Redesigning a minibinder for a Dreissena polymorpha C1q domain-containing protein

The target is a C1q domain-containing protein from Dreissena polymorpha: MFNARVLSGDYTFVRNQDVVFKEVLISEGGGYNSNTGHFTVSIPGVYMFNVQICSLHEQNSWFELVHNGSPLQKSAHFGGKGWNTCVDMQAYAKIALGGKVWVRSTSNSRMYADTDRWNTFAGMLIRI

The starting minibinder is: SEEVYVYEVDAPDSEEAGLIALRRLLEELPGDLSDYDIAGTPERDPKTNRVLSVTDRVRRRDDS

All structures and binding effects described here are computed rather than measured.

1. Q: Binder Ser34 grazes target Val46 and Lys94 from a loop. On the binder's second strand, the Gly40 backbone hydrogen-bonds to target Gln73 and Gln90, and Thr41 also bonds to that Gln73. Do S34A, G40A and T41N leave binding unchanged?
A: No, predicted binding goes up. Ala34 rests against Lys94, Ala40 keeps the backbone bonds, and Asn41 trades the Gln73 bond for light contacts. Binder Arg61 also gains a hydrogen bond to the Lys94 backbone. Better seating around Lys94 may explain the gain, though no single change can be credited. This variant becomes the reference, the design that changes are made to and compared with.

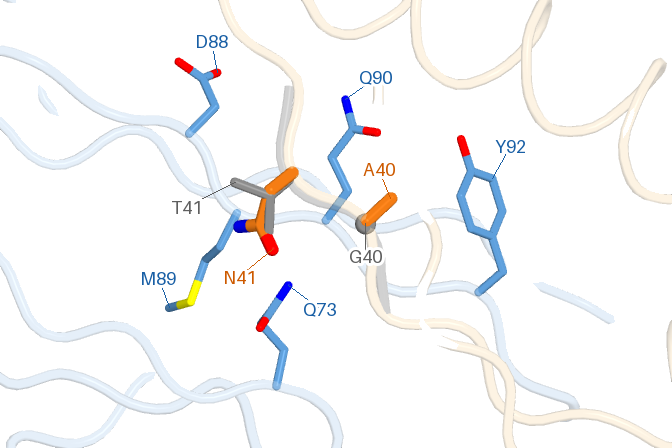
G40A and T41N, with old side chains in gray and new ones in orange, beside target Gln73, Asp88 and Gln90 in blue. In every panel, a dashed line is a polar contact in that particular model; some don't hold up in repeat predictions, and the text doesn't count them.

2. Q: Binder Arg61, in a loop, lies against target Lys94 and hydrogen-bonds to its backbone. How does binding shift, if at all, with R61E?
A: It is predicted to shift far downward, and no reliable bound arrangement emerges. Glutamate's side chain cannot donate that hydrogen bond and has a shorter reach, which probably outweighs any attraction to the lysine. Arg61 stays.

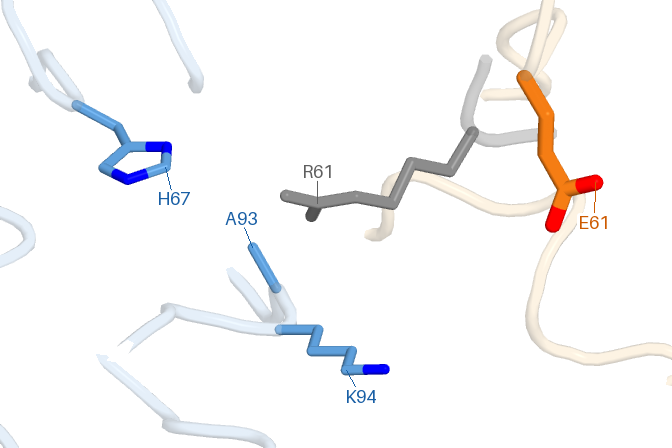
R61E overlaid on the reference pose, near target His67, Ala93 and Lys94.

3. Q: Glu15, on the binder's first helix, sits against target Met48 and Asn50, while Ala39, on its second strand, meets target Gln73. Are E15R and A39L expected to increase affinity?
A: No; a large decrease is expected, and the pair is dropped. The binder's placement becomes uncertain. Either the charge reversal or the extra bulk beside Gln73 could be responsible.

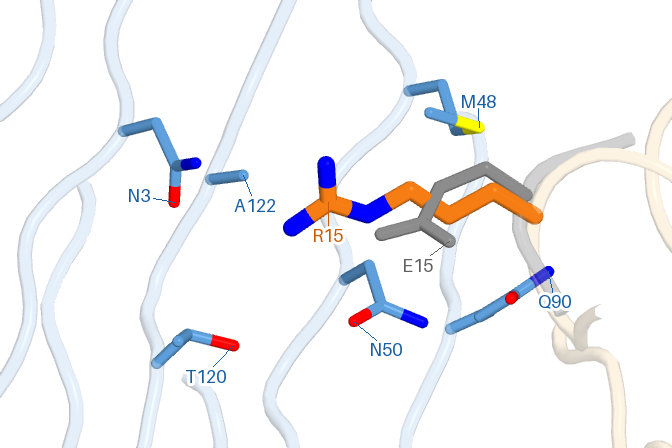
E15R among target residues including Met48, Asn50 and Gln90.

4. Q: Binder Leu33, in a loop, contacts target Val46. Binder Ala39 meets target Gln73, and binder Asn41 brushes target Gln73, Asp88 and Met89. Is the effect of L33V, A39P and N41D on affinity positive, negative, or null?
A: Strongly negative in the prediction, so the reference holds. There is no dependable complex to inspect, but proline could distort the strand that pairs with the target. Valine may also fall short of Val46, and aspartate may repel Asp88.

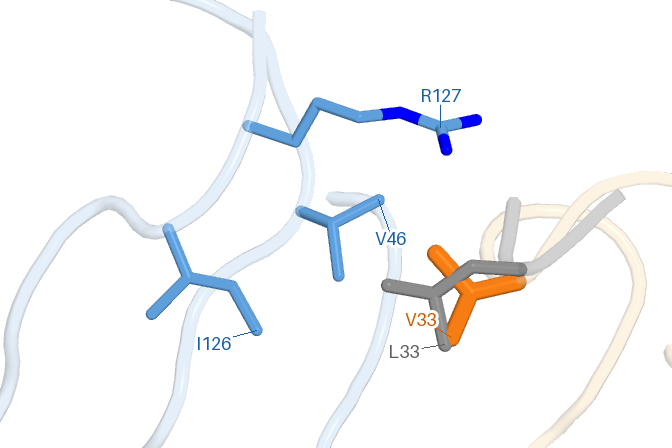
L33V overlaid on the reference pose, near target Val46, Ile126 and Arg127.

5. Q: Ile38, on the binder's second strand, pairs backbone to backbone with target Tyr92 and nestles against it. Arg59, on the third strand, skims target Pro71. Does the I38V and R59F variant weaken or strengthen the association?
A: It greatly weakens the modelled association and is set aside. The binder has no clear docking position. Trimming isoleucine may loosen the fit at Tyr92, while phenylalanine removes a flexible, charged side chain near Pro71.

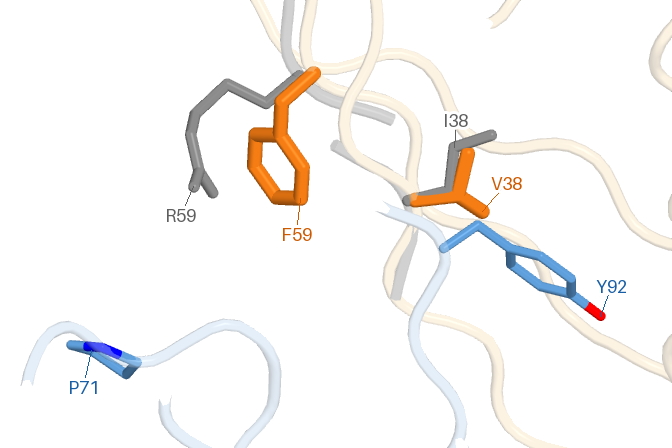
I38V and R59F with target Pro71 and Tyr92.

6. Q: Binder Leu33 makes a hydrophobic contact with target Val46, and binder Arg61 bonds to the backbone of target Lys94. Do L33K and R61M leave binding unchanged?
A: No, computed binding goes down sharply, leaving the bound geometry unresolved. Lysine brings a charge to a nonpolar contact, and methionine, like glutamate earlier, cannot replace arginine's hydrogen bond. Either could hurt, and neither is kept.

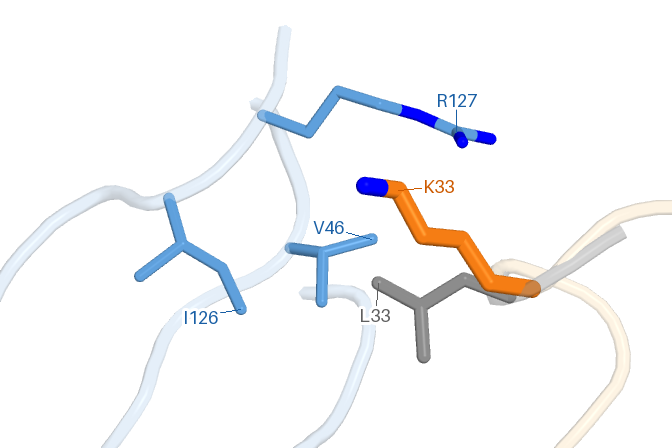
L33K overlaid on the reference pose, beside target Val46, Ile126 and Arg127.

7. Q: Binder Ile38 holds target Tyr92 through both packing and a backbone hydrogen bond. Is I38Y expected to increase affinity?
A: No; a steep decrease is expected, and the binder cannot be placed with confidence. A large aromatic ring probably fits poorly against Tyr92 and may disturb the strand pairing. Ile38 remains.

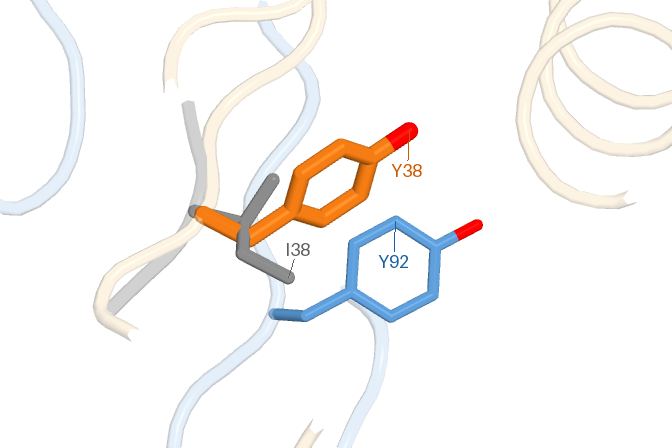
I38Y next to target Tyr92.

8. Q: On the binder's second strand, Asn41 only grazes the target, whereas Pro42 fits against target Asp88 and Gln90. Is the effect of N41T and P42F on affinity positive, negative, or null?
A: The predicted effect is very negative, with no trustworthy bound structure, and the reference stands. Threonine was accommodated in the starting design, so suspicion falls on phenylalanine, which may be too large for proline's place.

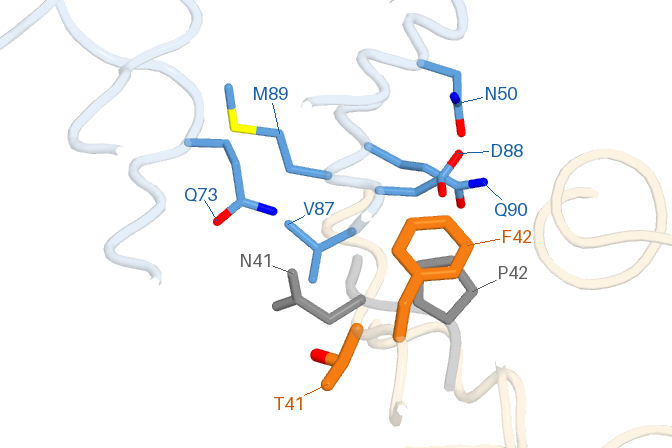
P42F and N41T overlaid on the reference pose, near target Gln73, Asp88 and Gln90.

9. Q: On the binder's first helix, Ser14 contacts target Asp88 and makes a backbone hydrogen bond to target Gln90, while Leu19 leans on target Met48. Binder Asn41 makes only light contacts. Does the S14Y, L19E and N41T variant weaken or strengthen the association?
A: It is predicted to weaken it severely and is discarded. No convincing binding mode appears. Tyrosine may crowd the helix's close approach, and glutamate is likely a poor partner for nonpolar Met48.

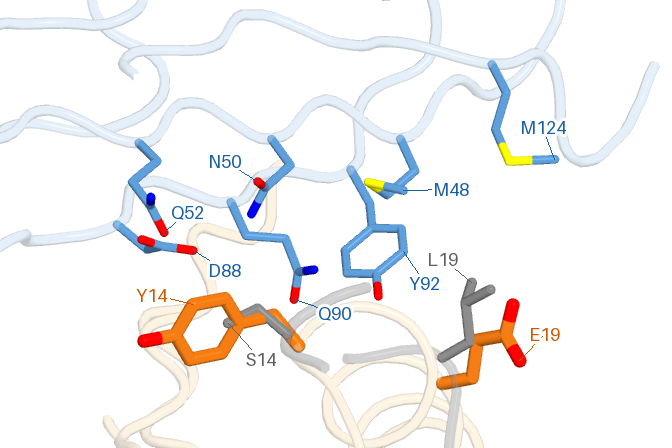
S14Y and L19E with target residues including Met48, Asp88 and Gln90.

10. Q: Binder Ala40 bonds through its backbone to target Gln73 and Gln90, binder Pro42 meets target Asp88 and Gln90, and binder Arg61 holds target Lys94. Do A40G, P42D and R61Q weaken or strengthen the association?
A: They weaken the computed association greatly, and none is retained. With the placement in doubt, several causes are possible: glycine makes the strand more flexible, aspartate puts a negative charge beside Asp88, and glutamine lacks arginine's reach.

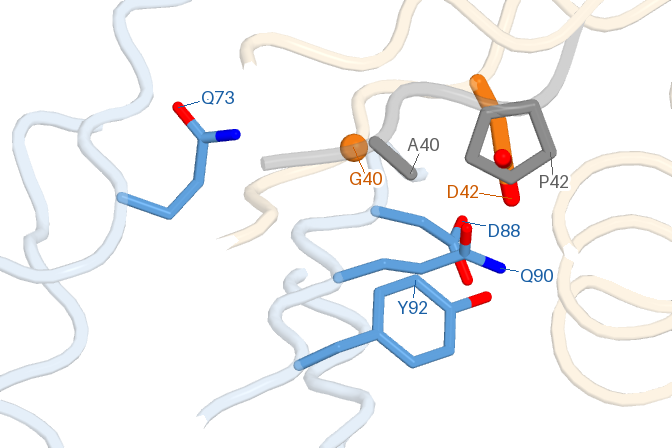
A40G and P42D with target Gln73, Asp88, Gln90 and Tyr92.

11. Q: Binder Ser14 sits against target Asp88 and bonds through its backbone to target Gln90. Asp56, on the binder's third strand, has no lasting target contact. Do S14A and D56F leave binding unchanged?
A: No, predicted binding goes up, making this the new reference. Ala14 preserves serine's contacts, so the hydroxyl appears dispensable, and Phe56 lightly brushes target Tyr92. These contacts hardly explain the gain. Alanine may steady the helix, or phenylalanine may improve the binder's own packing.

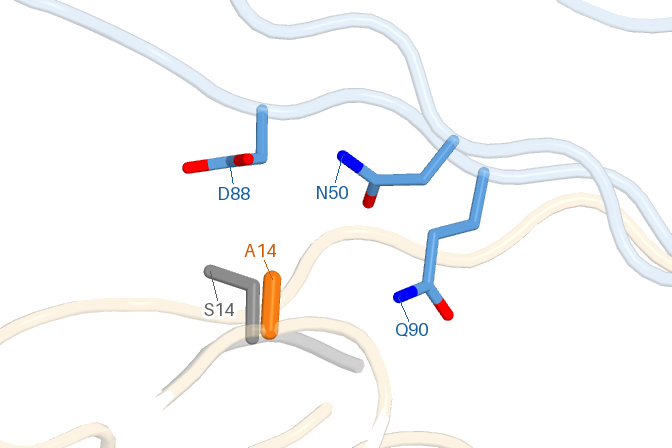
S14A beside target Asn50, Asp88 and Gln90.

12. Q: Binder Glu15 rests on target Met48 and Asn50, and binder Asn41 skims target Gln73, Asp88 and Met89. How does binding shift, if at all, with E15G and N41T?
A: It shifts downward in the prediction, so the reference is unchanged. Thr41 recovers its hydrogen bond to Gln73, but Gly15 makes only faint contact with target Met48, Asn50 and Gln90. Lost packing and a less stable helix plausibly cost more than the bond returns.

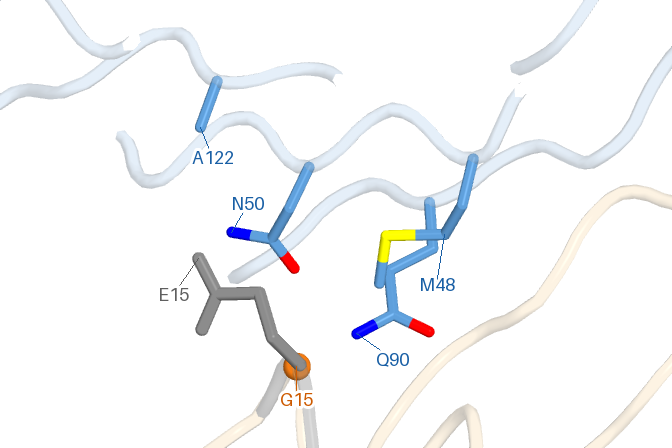
E15G with target Met48, Asn50, Gln90 and Ala122.

13. Q: Binder Ile38 is paired closely with target Tyr92, which binder Phe56 just reaches. Are I38M and F56V expected to increase affinity?
A: No; a large decrease is expected, without a well-defined complex, and both are rejected. Flexible methionine may fail to reproduce isoleucine's branched shape, in keeping with the results for valine and tyrosine here. Losing the ring at position 56 could also contribute.

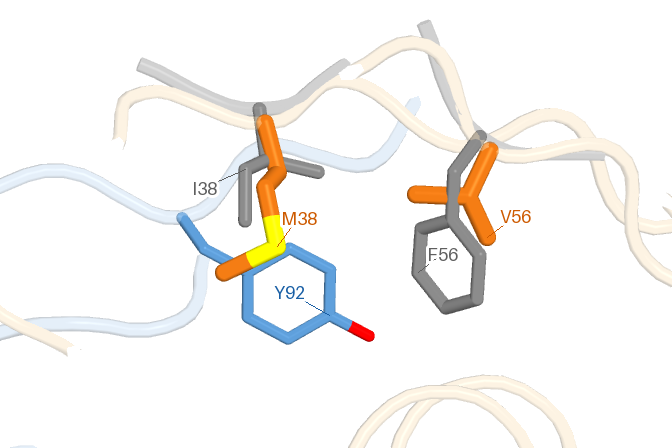
I38M and F56V around target Tyr92.

14. Q: Binder Leu19 contacts target Met48, binder Ala39 meets target Gln73, and binder Ala40 makes backbone bonds to target Gln73 and Gln90. Is the effect of L19N, A39V and A40E on affinity positive, negative, or null?
A: Strongly negative, as modelled, and the reference stays. The binder finds no secure position. Asparagine may weaken the hydrophobic contact with Met48, while larger side chains at 39 and 40, one of them charged, may obstruct strand pairing.

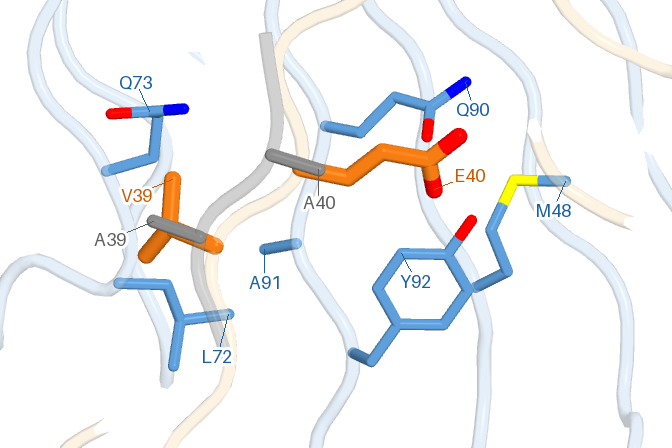
A40E and A39V overlaid on the reference pose, near target Gln73, Gln90 and Tyr92.

15. Q: Asp37, on the binder's second strand, makes glancing contact with target Tyr92 and Ala93. Does D37I weaken or strengthen the association?
A: It strengthens the predicted association and joins the reference. Ile37 touches target Leu72, Tyr92 and Ala93 only lightly, but binder Ala40 now settles against target Gln90, and binder Arg59 hydrogen-bonds to the backbone of target Pro71. Isoleucine suits strands and nonpolar neighbors better than aspartate does, so it may help seat the whole sheet.

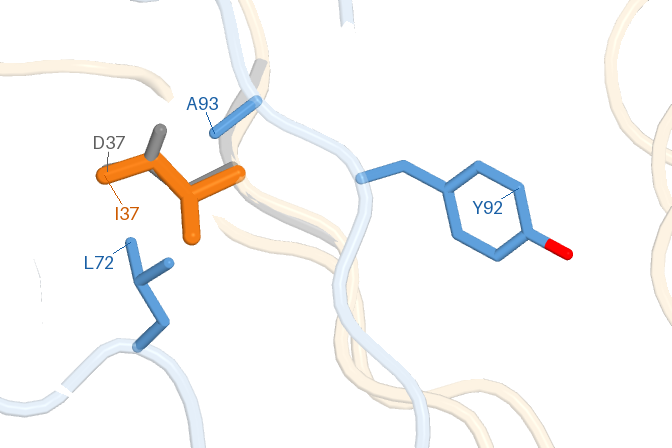
D37I beside target Leu72, Tyr92 and Ala93.

16. Q: Binder Leu19 lies against target Met48, and binder Arg59 bonds to the backbone of target Pro71. Do L19E and R59V leave binding unchanged?
A: No, predicted binding goes far down, and the pair is not kept. Glu19 loses Met48 and merely grazes target Tyr92, while Val59 makes no persistent target contact. Binder Arg44 gains a salt bridge to target Asp88, apparently too little to offset those losses.

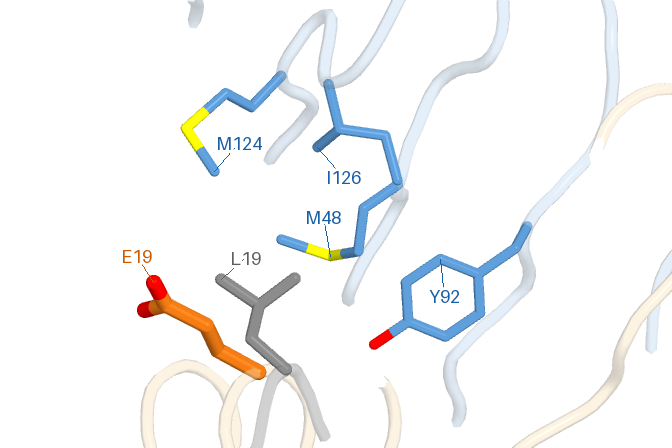
L19E with target Met48, Tyr92, Met124 and Ile126.

The best design overall is variant 15, which carries S14A, S34A, D37I, G40A, T41N and D56F and is predicted to bind far better than the start: SEEVYVYEVDAPDAEEAGLIALRRLLEELPGDLADYIIAANPERDPKTNRVLSVTFRVRRRDDS

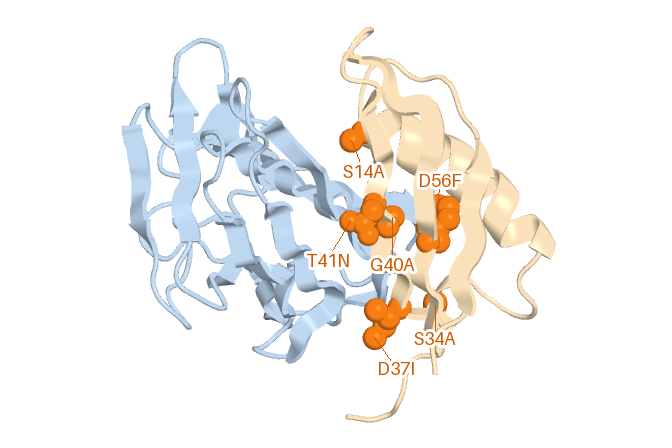
The final complex, with the target in pale blue, the binder in pale orange and side chains that differ from the start as orange spheres.

For this target, the predictions favor a binder strand that pairs with target Tyr92 and Gln90 through the backbone at binder positions 38 and 40. The preferred side chains along it are isoleucine at 37 and 38, small alanines at 39 and 40, and compact proline at 42. On the binder's helix, they favor a small residue at 14, glutamate at 15 to lie across target Met48 and Asn50, and nonpolar leucine at 19 against Met48. Binder Phe56 accompanies a gain, though it is never tested alone.

Around this core, the favored design sets binder Leu33 against target Val46 and binder Ala34 against target Lys94, with long hydrogen-bond donors, Arg59 and Arg61, reaching the target's backbone. Binder Leu22 contacts target Tyr92 and binder Asp32 forms a salt bridge with target Arg127, but neither is varied.

The predictions argue most directly against tyrosine at binder position 38 and glutamate at 61. Combined changes also suggest avoiding polar or charged residues at 19 and 33, glycine or arginine at 15, proline at 39, and added bulk or charge at 14, 39, 40 and 42.